# Antibody variants against the cyclin-dependent kinases regulatory subunit

A lysine on a helix of the cyclin-dependent kinases regulatory subunit is the landmark of this site: it reaches in among acidic side chains from both chains of our binder, an antibody Fv. Nothing here is measured, and every structure and outcome is a computed prediction.

Target: MSQQIIYSDKYSDDEFEYRHVILPKQLAKKLPARLLTETEWRALGVQQSPGWEHYERHDPEPHILLFRRALDHPYATKPPQKGTVAH

Starting Fv: VH: QVQLQESGAGLVKPSETLSLTCGVAGGSIILKILSWIRQPPGKGLEWIGEILTAVFTTYNPSLKSRVTISVDTSKSQFSLKLSSVTAADTAVYYCARWDPSFNPEDYKDYWGQGTLVTVSS VL: DIQMTQSPSILSASVGDRVTITCRASQSIGKDLAWYQQKPGKAPTLVIYDASNLYSGVPSRFSGTESGTEFTLTISSLQPDDFATYYCQQDTTSTDTFGQGTKLEIK

Structure prediction before any mutation:
Amino acid sequence: MSQQIIYSDKYSDDEFEYRHVILPKQLAKKLPARLLTETEWRALGVQQSPGWEHYERHDPEPHILLFRRALDHPYATKPPQKGTVAH
Amino acid sequence: QVQLQESGAGLVKPSETLSLTCGVAGGSIILKILSWIRQPPGKGLEWIGEILTAVFTTYNPSLKSRVTISVDTSKSQFSLKLSSVTAADTAVYYCARWDPSFNPEDYKDYWGQGTLVTVSS
Amino acid sequence: DIQMTQSPSILSASVGDRVTITCRASQSIGKDLAWYQQKPGKAPTLVIYDASNLYSGVPSRFSGTESGTEFTLTISSLQPDDFATYYCQQDTTSTDTFGQGTKLEIK
């Protein structure tokens, strides 16, 4: 079975939402040791909505791409509000 | 299933540019590693370089000033150019494709048959 | 740059012999090493991947082991079809490196 790109659940702080994307290790070891542009990480087959940026590298685990997106971005996921009743 | 075939001129004059194309049939070249390897007659294999997903290139440091690898995704082809050739560049040239996924049966599994390029003296 | 030093360059052996071929990496490459077999006039074919895993369709008399930066290909009982040239290849970084090859010949 082919290894696939794995997308984490989203998590957030006061300013950003975050997610990490796990690449096959064999693919990741071929990447440059720098942050990737949107064009570059889309070319690797990462599929996600607009506004995500590759914002940090964790050098011991270069196969894990760390993404963030500002919470005020139009595509950002709104967290559930306390006391809101779903309609 | 996946088949690779090298093509290009078999004879190149010294100081000119060696140019080869690899056609890939029966499979994708997207999200793959596409490589060129050469072998001088009677000698060992030498990795020339590779291109990942048509975007990221890496070259053998000893050749990188003379090498360009490029991809034409619409034709399912990738190419090698080696400039300023000498007799030392006479070799059988192979193209190869491998899938960096976890599928061990695709690990550097697909090679072309090789094509001899002779640099005329 | 990672250099792969392969030994011996030529190995003479008889059918039925147990043979070993060694490849040493100039630095740690983990298990990112493959062994290829090449017969005259043909492209190389994969024998071992990830240092010790037998590629599909390869006879079980072939095996690979590693210890630190030293990698060994073993053929437990040499058959006529096994006379060929063998290459190791590292693939731990963005650059690949082949060993210089071991020609396995009939004694």
């Amino acid at each position: 079975m082919s290894q696939q790109i794995i997308y984490s659940d989203k998590y957030s702080d006061d300013e950003f939402e975050y997610r990490h994307v796990i690449l096959p290790k064999q693919l990741a070891k071929k990447l440059p040791a720098r942050l990737l542009t949107e064009t570059e990480w889309r070319a690797l087959g990462v599929q996600q909505s607009p506004g995500w940026e590759h914002y940090e590298r964790h050098d011991p685990e270069p196969h894990i791409l760390l993404f963030r997106r500002a919470l005020d971005h139009p595509y950002a996921t709104k967290p559930p509000q306390k006391g809101t009743v779903a309609h | 299933q996946v088949q690779l075939q090298e093509s290009g001129a078999g004879l190149v004059k010294p100081s000119e540019t060696l140019s080869l194309t690899c056609g890939v049939a029966g499979g994708s070249i997207i999200l793959k590693i596409l490589s060129w390897i050469r072998q001088p007659p009677g000698k060992g294999l030498e990795w020339i370089g590779e291109i990942l997903t048509a975007v990221f290139t890496t070259y053998n440091p000893s050749l990188k000033s003379r090498v360009t690898i490029s991809v034409d995704t619409s034709k399912s082809q990738f190419s090698l150019k080696l400039s300023s050739v000498t007799a030392a560049d006479t070799a059988v040239y192979y193209c190869a494709r491998w899938d960096p996924s976890f599928n061990p049966e695709d690990y550097k599994d697909y090679w072309g048959q090789g094509t001899l390029v002779t640099v005329s003296s | 740059d990672i250099q792969m030093t392969q030994s011996p360059s030529i190995l003479s052996a008889s059918v039925g012999d147990r043979v070993t071929i060694t490849c040493r990496a100039s630095q740690s490459i983990g298990k990112d090493l493959a062994w290829y077999q090449q017969k005259p006039g043909k492209a190389p074919t994969l024998v071992i991947y990830d240092a010790s895993n037998l590629y599909s369709g390869v006879p079980s008399r072939f095996s690979g082991t590693e210890s630190g930066t030293e990698f060994t290909l073993t053929i437990s009982s040499l058959q006529p079809d096994d006379f060929a040239t063998y290459y190791c290849q590292q693939d731990t970084t963005s650059t690949d490196t082949f060993g210089q090859g071991t020609k396995l010949e009939i004694k």

Binder residues carry H: or L: for the heavy or light chain, and target residues have no prefix. Numbering runs sequentially along each chain and follows no antibody scheme.

The lysine is Lys30, which starts out in salt bridges with H:Glu50, L:Asp91 and L:Asp96. Its neighbour Lys29 pairs with L:Asp32 and L:Asp91. The heavy chain covers the more hydrophobic ground, with H:Leu31 against Leu44, H:Leu52 and H:Pro100 against Leu27, and H:Phe56 among Leu31, Pro32, Leu36, Glu40 and Leu44. Each design is built on and compared with the template, the best design so far.

1. With histidine in place of H:Phe102, in CDR-H3, predicted affinity is about the same. The phenylalanine only grazes Gln3, whereas the smaller, more polar histidine lies against Gln26. There seems to be little to lose here, and the new contact brings no clear gain, so phenylalanine stays.

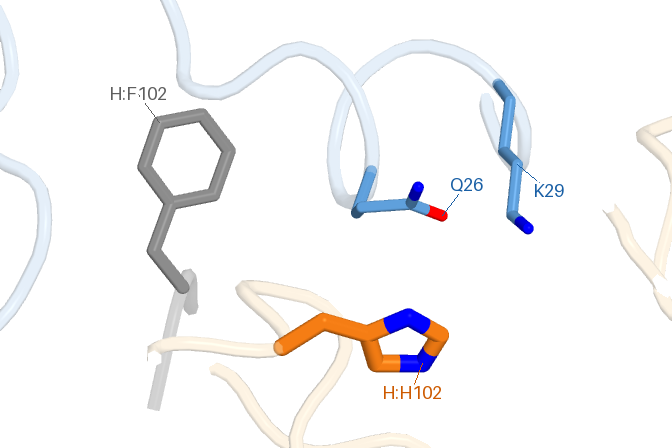
Histidine (orange) in place of H:Phe102 (gray), with target Gln26 and Lys29 in blue and the old binder laid onto the new pose. Here and below, any dashes link polar atoms that lie close in one sampled model; the text goes by what most predictions agree on, which may be fewer bonds.

2. Tyrosine in place of H:Asn103, next along the loop, is predicted to be harmless but no improvement. The asparagine rests on Ser2, while the tyrosine finds no lasting partner. Elsewhere H:Phe102 reaches Gln4 and Ile6 and H:Leu52 reaches Leu44, which may offset the loss. The template is unchanged.

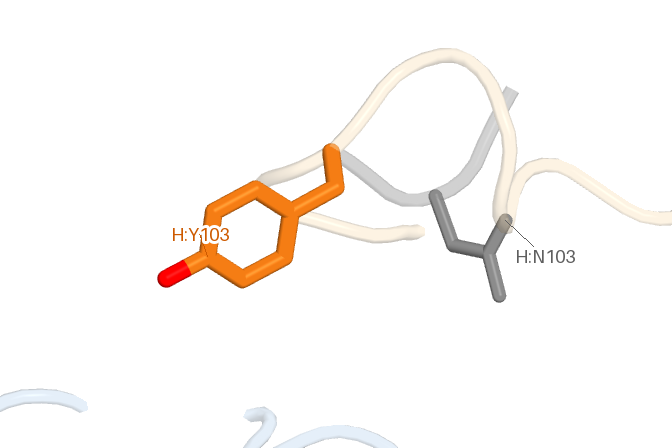
Tyrosine in place of H:Asn103, with the old binder laid onto the new pose and no target residue near enough to draw.

3. The design with tyrosine in place of H:Phe56, in CDR-H2, is predicted to bind worse. The phenylalanine nestles against Leu31, Pro32, Leu36, Glu40 and Leu44, but the variant cannot be placed reliably, so its contacts are unknown. A plausible reading is that this mostly nonpolar patch offers a hydroxyl little in return for shedding its water. The swap is dropped.

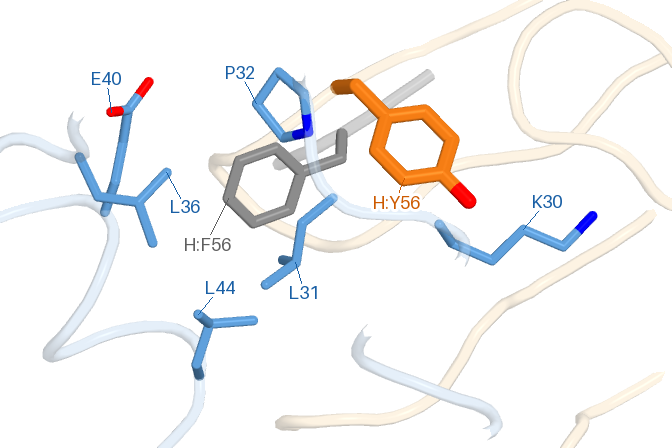
Tyrosine in place of H:Phe56, with target Lys30, Leu31, Pro32, Leu36, Glu40 and Leu44.

4. Tyrosine in place of L:Thr92, in CDR-L3, leaves the modelled interaction much as it was. Either side chain merely brushes Lys29, which suggests a rim position with room for a ring but little for it to do. Threonine remains.

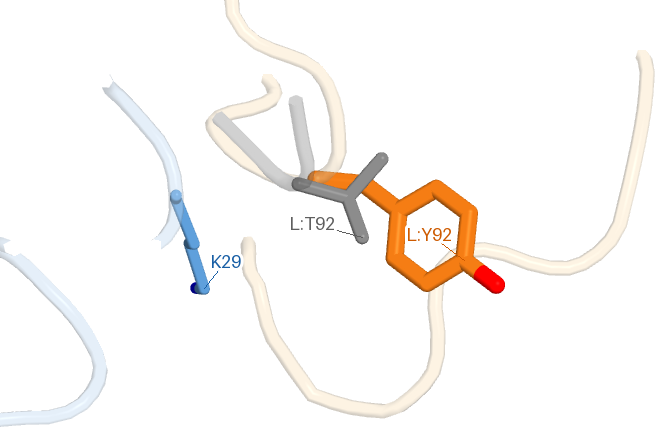
Tyrosine in place of L:Thr92, beside target Lys29.

5. Isoleucine in place of H:Phe102 makes no real difference to predicted affinity. A glancing contact with Gln3 gives way to equally faint ones with Met1 and Ser2, and H:Ser101 gains a main-chain hydrogen bond to the Gln3 backbone. A bond to a probably mobile terminus may be worth little. The template stands.

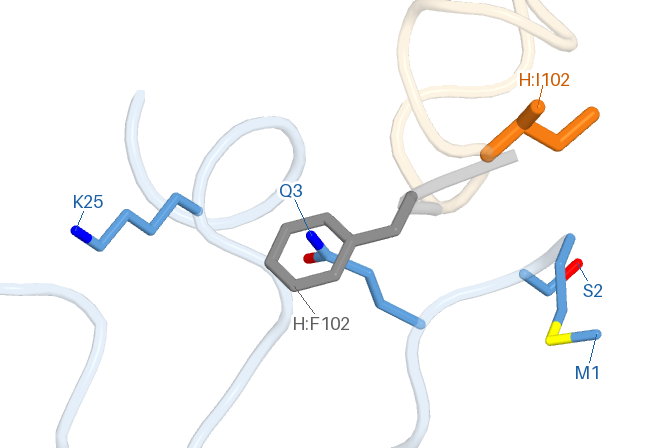
Isoleucine in place of H:Phe102, with target Met1, Ser2, Gln3 and Lys25.

6. Glutamate in place of L:Asp32, in CDR-L1, is predicted to be neutral. Both acids form a salt bridge with Lys29, whose flexible side chain presumably accommodates the extra methylene. The added packing of H:Leu52 and H:Phe102 seen in design 2 recurs, again without clear benefit, and aspartate is retained.

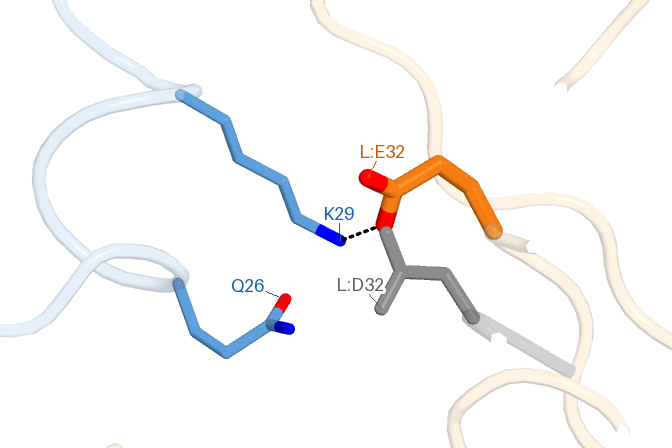
Glutamate in place of L:Asp32, with target Gln26 and Lys29.

7. Phenylalanine in place of H:Trp98, in CDR-H3, is predicted to stabilize the complex. The tryptophan only skims Gln26 and Lys30, whereas the smaller ring settles onto Gln26. H:Leu31 also picks up Gln4, and H:Phe102 picks up Gln4 and Ile5. Removing the bulky indole may let the heavy-chain loops seat more closely. This design becomes the template.

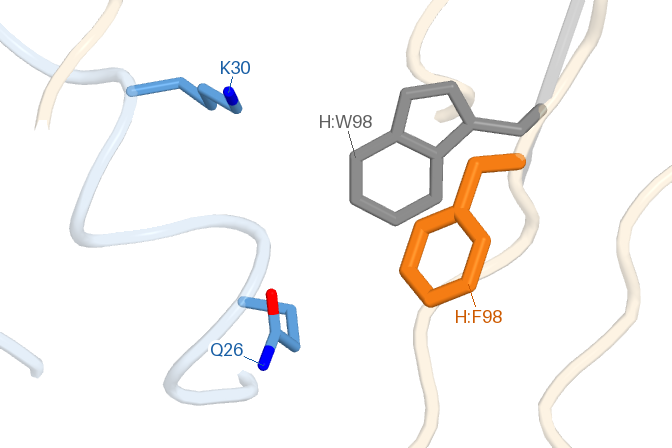
Phenylalanine in place of H:Trp98, with target Gln26 and Lys30.

8. With valine in place of H:Ile33, in CDR-H1, predicted affinity is lower. Valine, a carbon shorter, still lies against Lys30, and H:Leu52 now does too. However, packing is lost between H:Leu31 and Gln4, H:Glu50 and Lys30, and H:Thr53 and Leu44. The cost seems to come from shifts among the neighbours, and the template stays as it is.

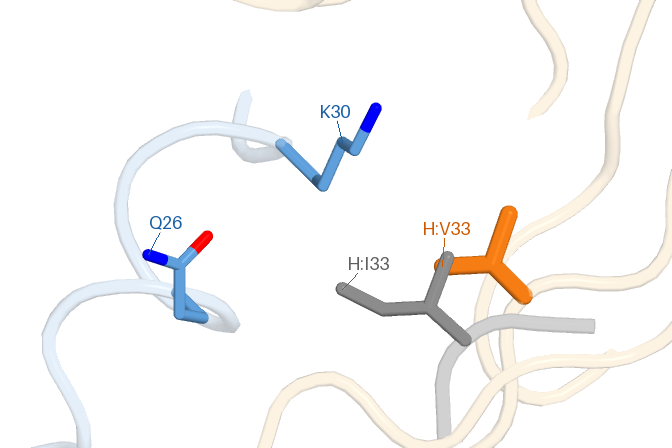
Valine in place of H:Ile33, with target Gln26 and Lys30.

9. Isoleucine in place of H:Phe102, now on the H:Phe98 template, is predicted to be harmful. Here the ring is bedded against Gln4, Ile5, Ile6, Ile22, Leu23 and Pro24, while isoleucine hardly reaches Met1 and Ser2. H:Leu31 also leaves Gln4, and H:Phe98 and H:Tyr107 lose their packing against Gln26. The same swap is neutral in design 5, probably because the ring has not yet engaged this patch there. Phenylalanine is kept.

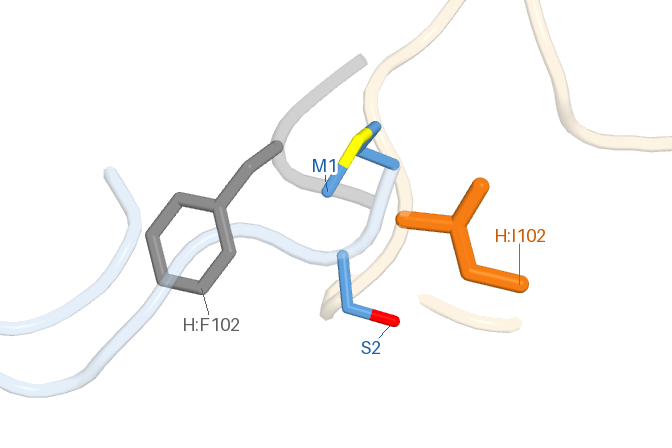
Isoleucine in place of H:Phe102, with target Met1 and Ser2 and the old binder laid onto the new pose.

10. This design combines valine in place of H:Ile33 with phenylalanine in place of H:Asp109, and the modelled interaction gets stronger. H:Val33 keeps the contact with Lys30, H:Leu31 gains Leu27 and H:Leu52 gains Lys30, although the salt bridge from L:Asp96 to Lys30 breaks. Neither side chain at H:109, at the base of CDR-H3, touches the target consistently. Since valine alone fares worse in design 8, H:Phe109 appears to make the difference, by itself or together with the valine. Direct contacts don't explain how, though it might reshape the loop. Both swaps enter the template.

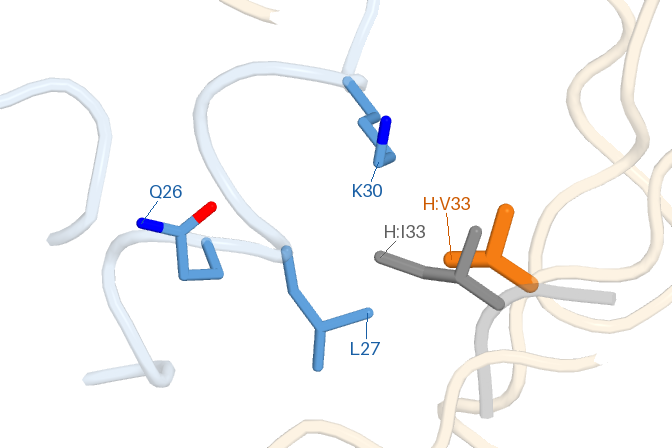
Valine in place of H:Ile33, with target Gln26, Leu27 and Lys30.

11. With tyrosine in place of L:Asp50, in CDR-L2, the Fv is predicted to bind about as well. The aspartate's hydrogen bond to Gln26 is exchanged for a marginal touch. That bond probably adds little over what water can offer both partners. The swap is not carried forward.

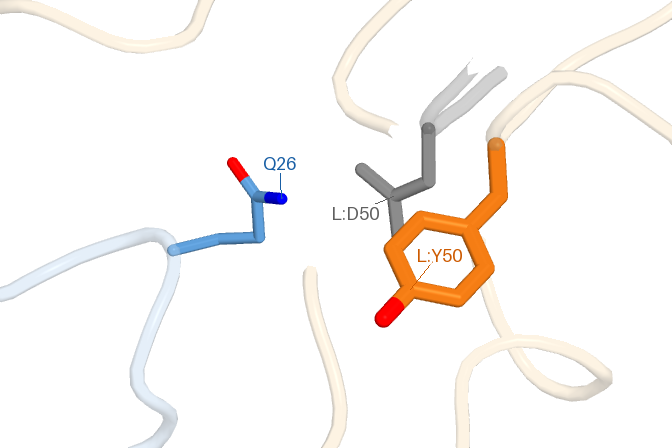
Tyrosine in place of L:Asp50, near target Gln26.

12. Alanine in place of H:Glu50, in CDR-H2, gives higher predicted affinity. The glutamate lies along Lys30 and forms a salt bridge with it, while alanine scarcely reaches it. Lys30 instead regains its salt bridge with L:Asp96 and takes a hydrogen bond from the L:Ser94 backbone. H:Pro100 meets Pro24, though H:Thr53 loses its hydrogen bond to the Ala43 backbone and H:Val55 comes off Ala43. Perhaps the glutamate crowds the lysine or competes with the light chain for it. The template now carries alanine.

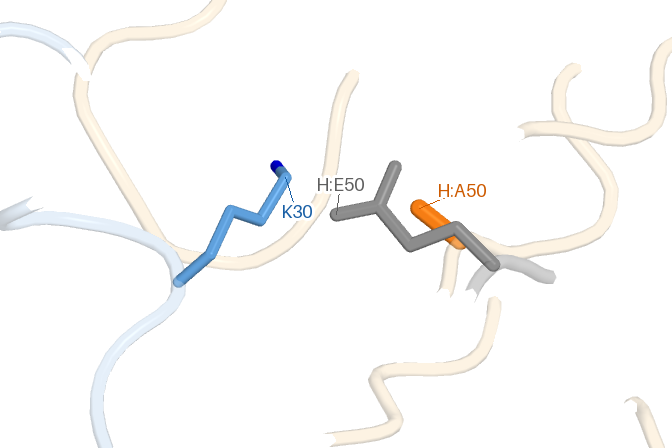
Alanine in place of H:Glu50, beside target Lys30.

13. Serine in place of H:Phe98 is predicted to destabilize the complex. The ring's packing against Gln26 disappears, and serine makes no stable contact of its own. H:Leu31 loses Ile5 and H:Leu52 loses target Leu31, although H:Thr53 recovers its bond to Ala43. Read with design 7, this looks like a question of fit, with tryptophan too large and serine too small. Phenylalanine stays.

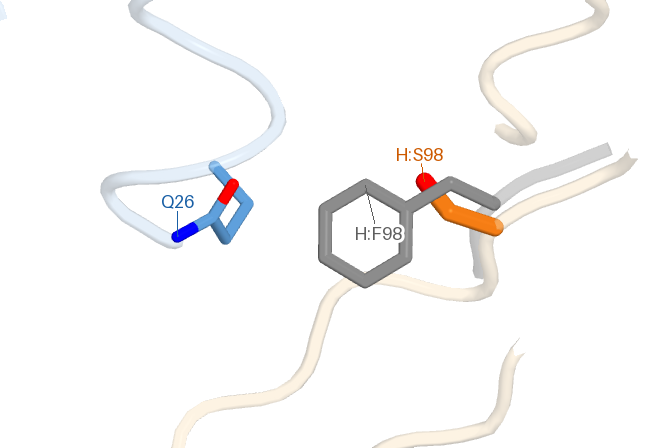
Serine in place of H:Phe98, with target Gln26.

14. With leucine in place of H:Phe56, the modelled interaction gets much weaker. Leucine holds on to Pro32, Glu40 and Leu44 but misses target Leu31 and Leu36. The losses spread, as H:Leu52 comes off Leu31, H:Pro100 off Pro24 and H:Phe102 off Ile5. A hydrogen bond from H:Thr53 to Ala43 and packing of H:Val55 against Glu40 do not compensate. Hydrophobicity alone seems insufficient without the reach and flat face of the ring, and the swap is discarded.

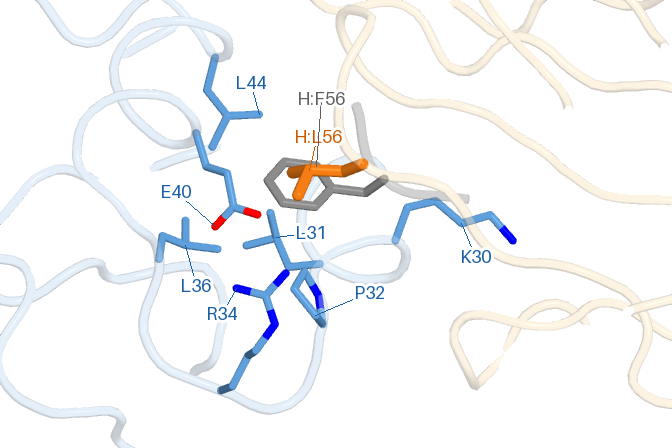
Leucine in place of H:Phe56, with target residues including Leu31, Pro32, Leu36, Glu40 and Leu44.

15. Serine in place of H:Tyr107, in CDR-H3, leaves predicted affinity essentially level. Tyrosine both leans on Gln26 and hydrogen bonds to it, while serine makes only a hydrogen bond. H:Phe56 also slips off target Leu31. The ring at H:107 looks dispensable, at least while a hydroxyl remains, but with nothing gained the template keeps tyrosine.

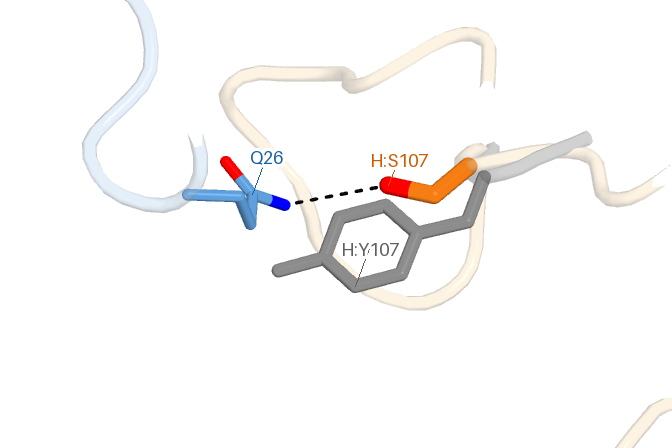
Serine in place of H:Tyr107, beside target Gln26.

16. Aspartate in place of H:Leu31, in CDR-H1, yields a design predicted to bind worse. The leucine spans Gln4, Ile5, Leu27 and Leu44, whereas aspartate lies only against Gln3. H:Val55 gains Ala43, but H:Leu52 loses target Leu31, H:Pro100 loses Pro24 and H:Phe102 loses Gln3. A carboxylate is costly to bury among aliphatic side chains, which likely explains why it abandons them. Leucine is retained.

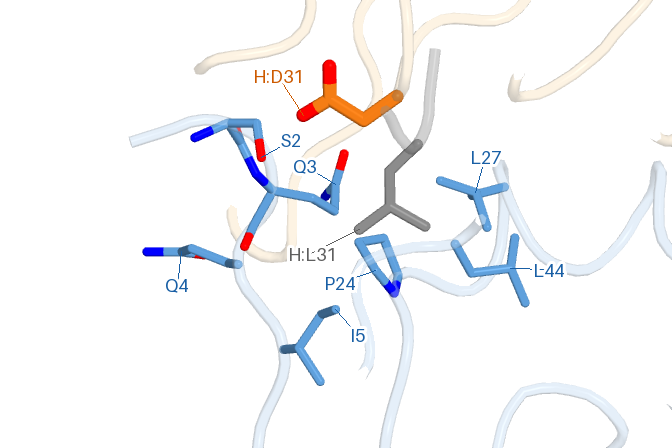
Aspartate in place of H:Leu31, with target residues including Gln3, Gln4, Ile5, Leu27 and Leu44.

The best overall is design 12, with phenylalanine in place of H:Trp98, valine in place of H:Ile33, phenylalanine in place of H:Asp109 and alanine in place of H:Glu50. It is predicted to bind far better than the starting Fv, and its interface is modelled with moderate confidence.

Final Fv: VH: QVQLQESGAGLVKPSETLSLTCGVAGGSIILKVLSWIRQPPGKGLEWIGAILTAVFTTYNPSLKSRVTISVDTSKSQFSLKLSSVTAADTAVYYCARFDPSFNPEDYKFYWGQGTLVTVSS VL: DIQMTQSPSILSASVGDRVTITCRASQSIGKDLAWYQQKPGKAPTLVIYDASNLYSGVPSRFSGTESGTEFTLTISSLQPDDFATYYCQQDTTSTDTFGQGTKLEIK

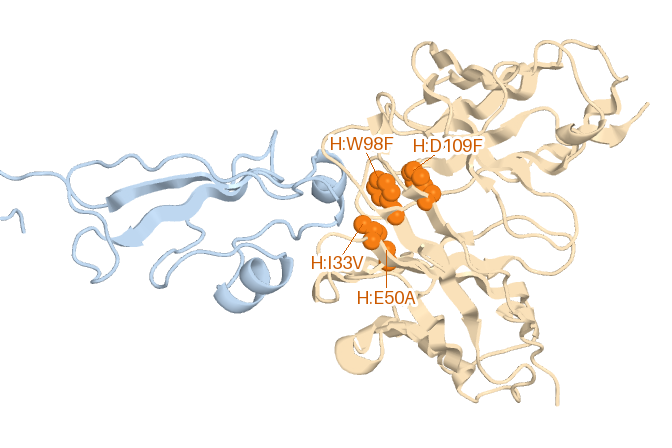
The whole final complex, with the target pale blue, the binder pale orange and the side chains that differ from the start as orange spheres.

Against this target, the predictions favor well-fitted nonpolar side chains on the heavy chain. They prefer phenylalanine at H:56 for the patch around Leu31, Leu36 and Leu44, at H:98 against Gln26, and at H:102 once it reaches Ile5, Ile6 and the stretch from Ile22 to Pro24. Leucine at H:31 links the target's N-terminal segment to Leu27 and Leu44. Valine at H:33 is favored only in the company of H:Phe109.

The lysines are served by the light chain in the best model, with an acid of either length at L:32 for Lys29, and L:Asp96 and the L:Ser94 backbone for Lys30. Beside Lys30, alanine at H:50 is preferred to glutamate. L:50, L:92, H:103 and H:107 each tolerate the swap tried there without gain.

The predictions argue against leucine at H:56 above all, and also against tyrosine at H:56, tryptophan or serine at H:98, isoleucine for a seated H:Phe102, and aspartate at H:31.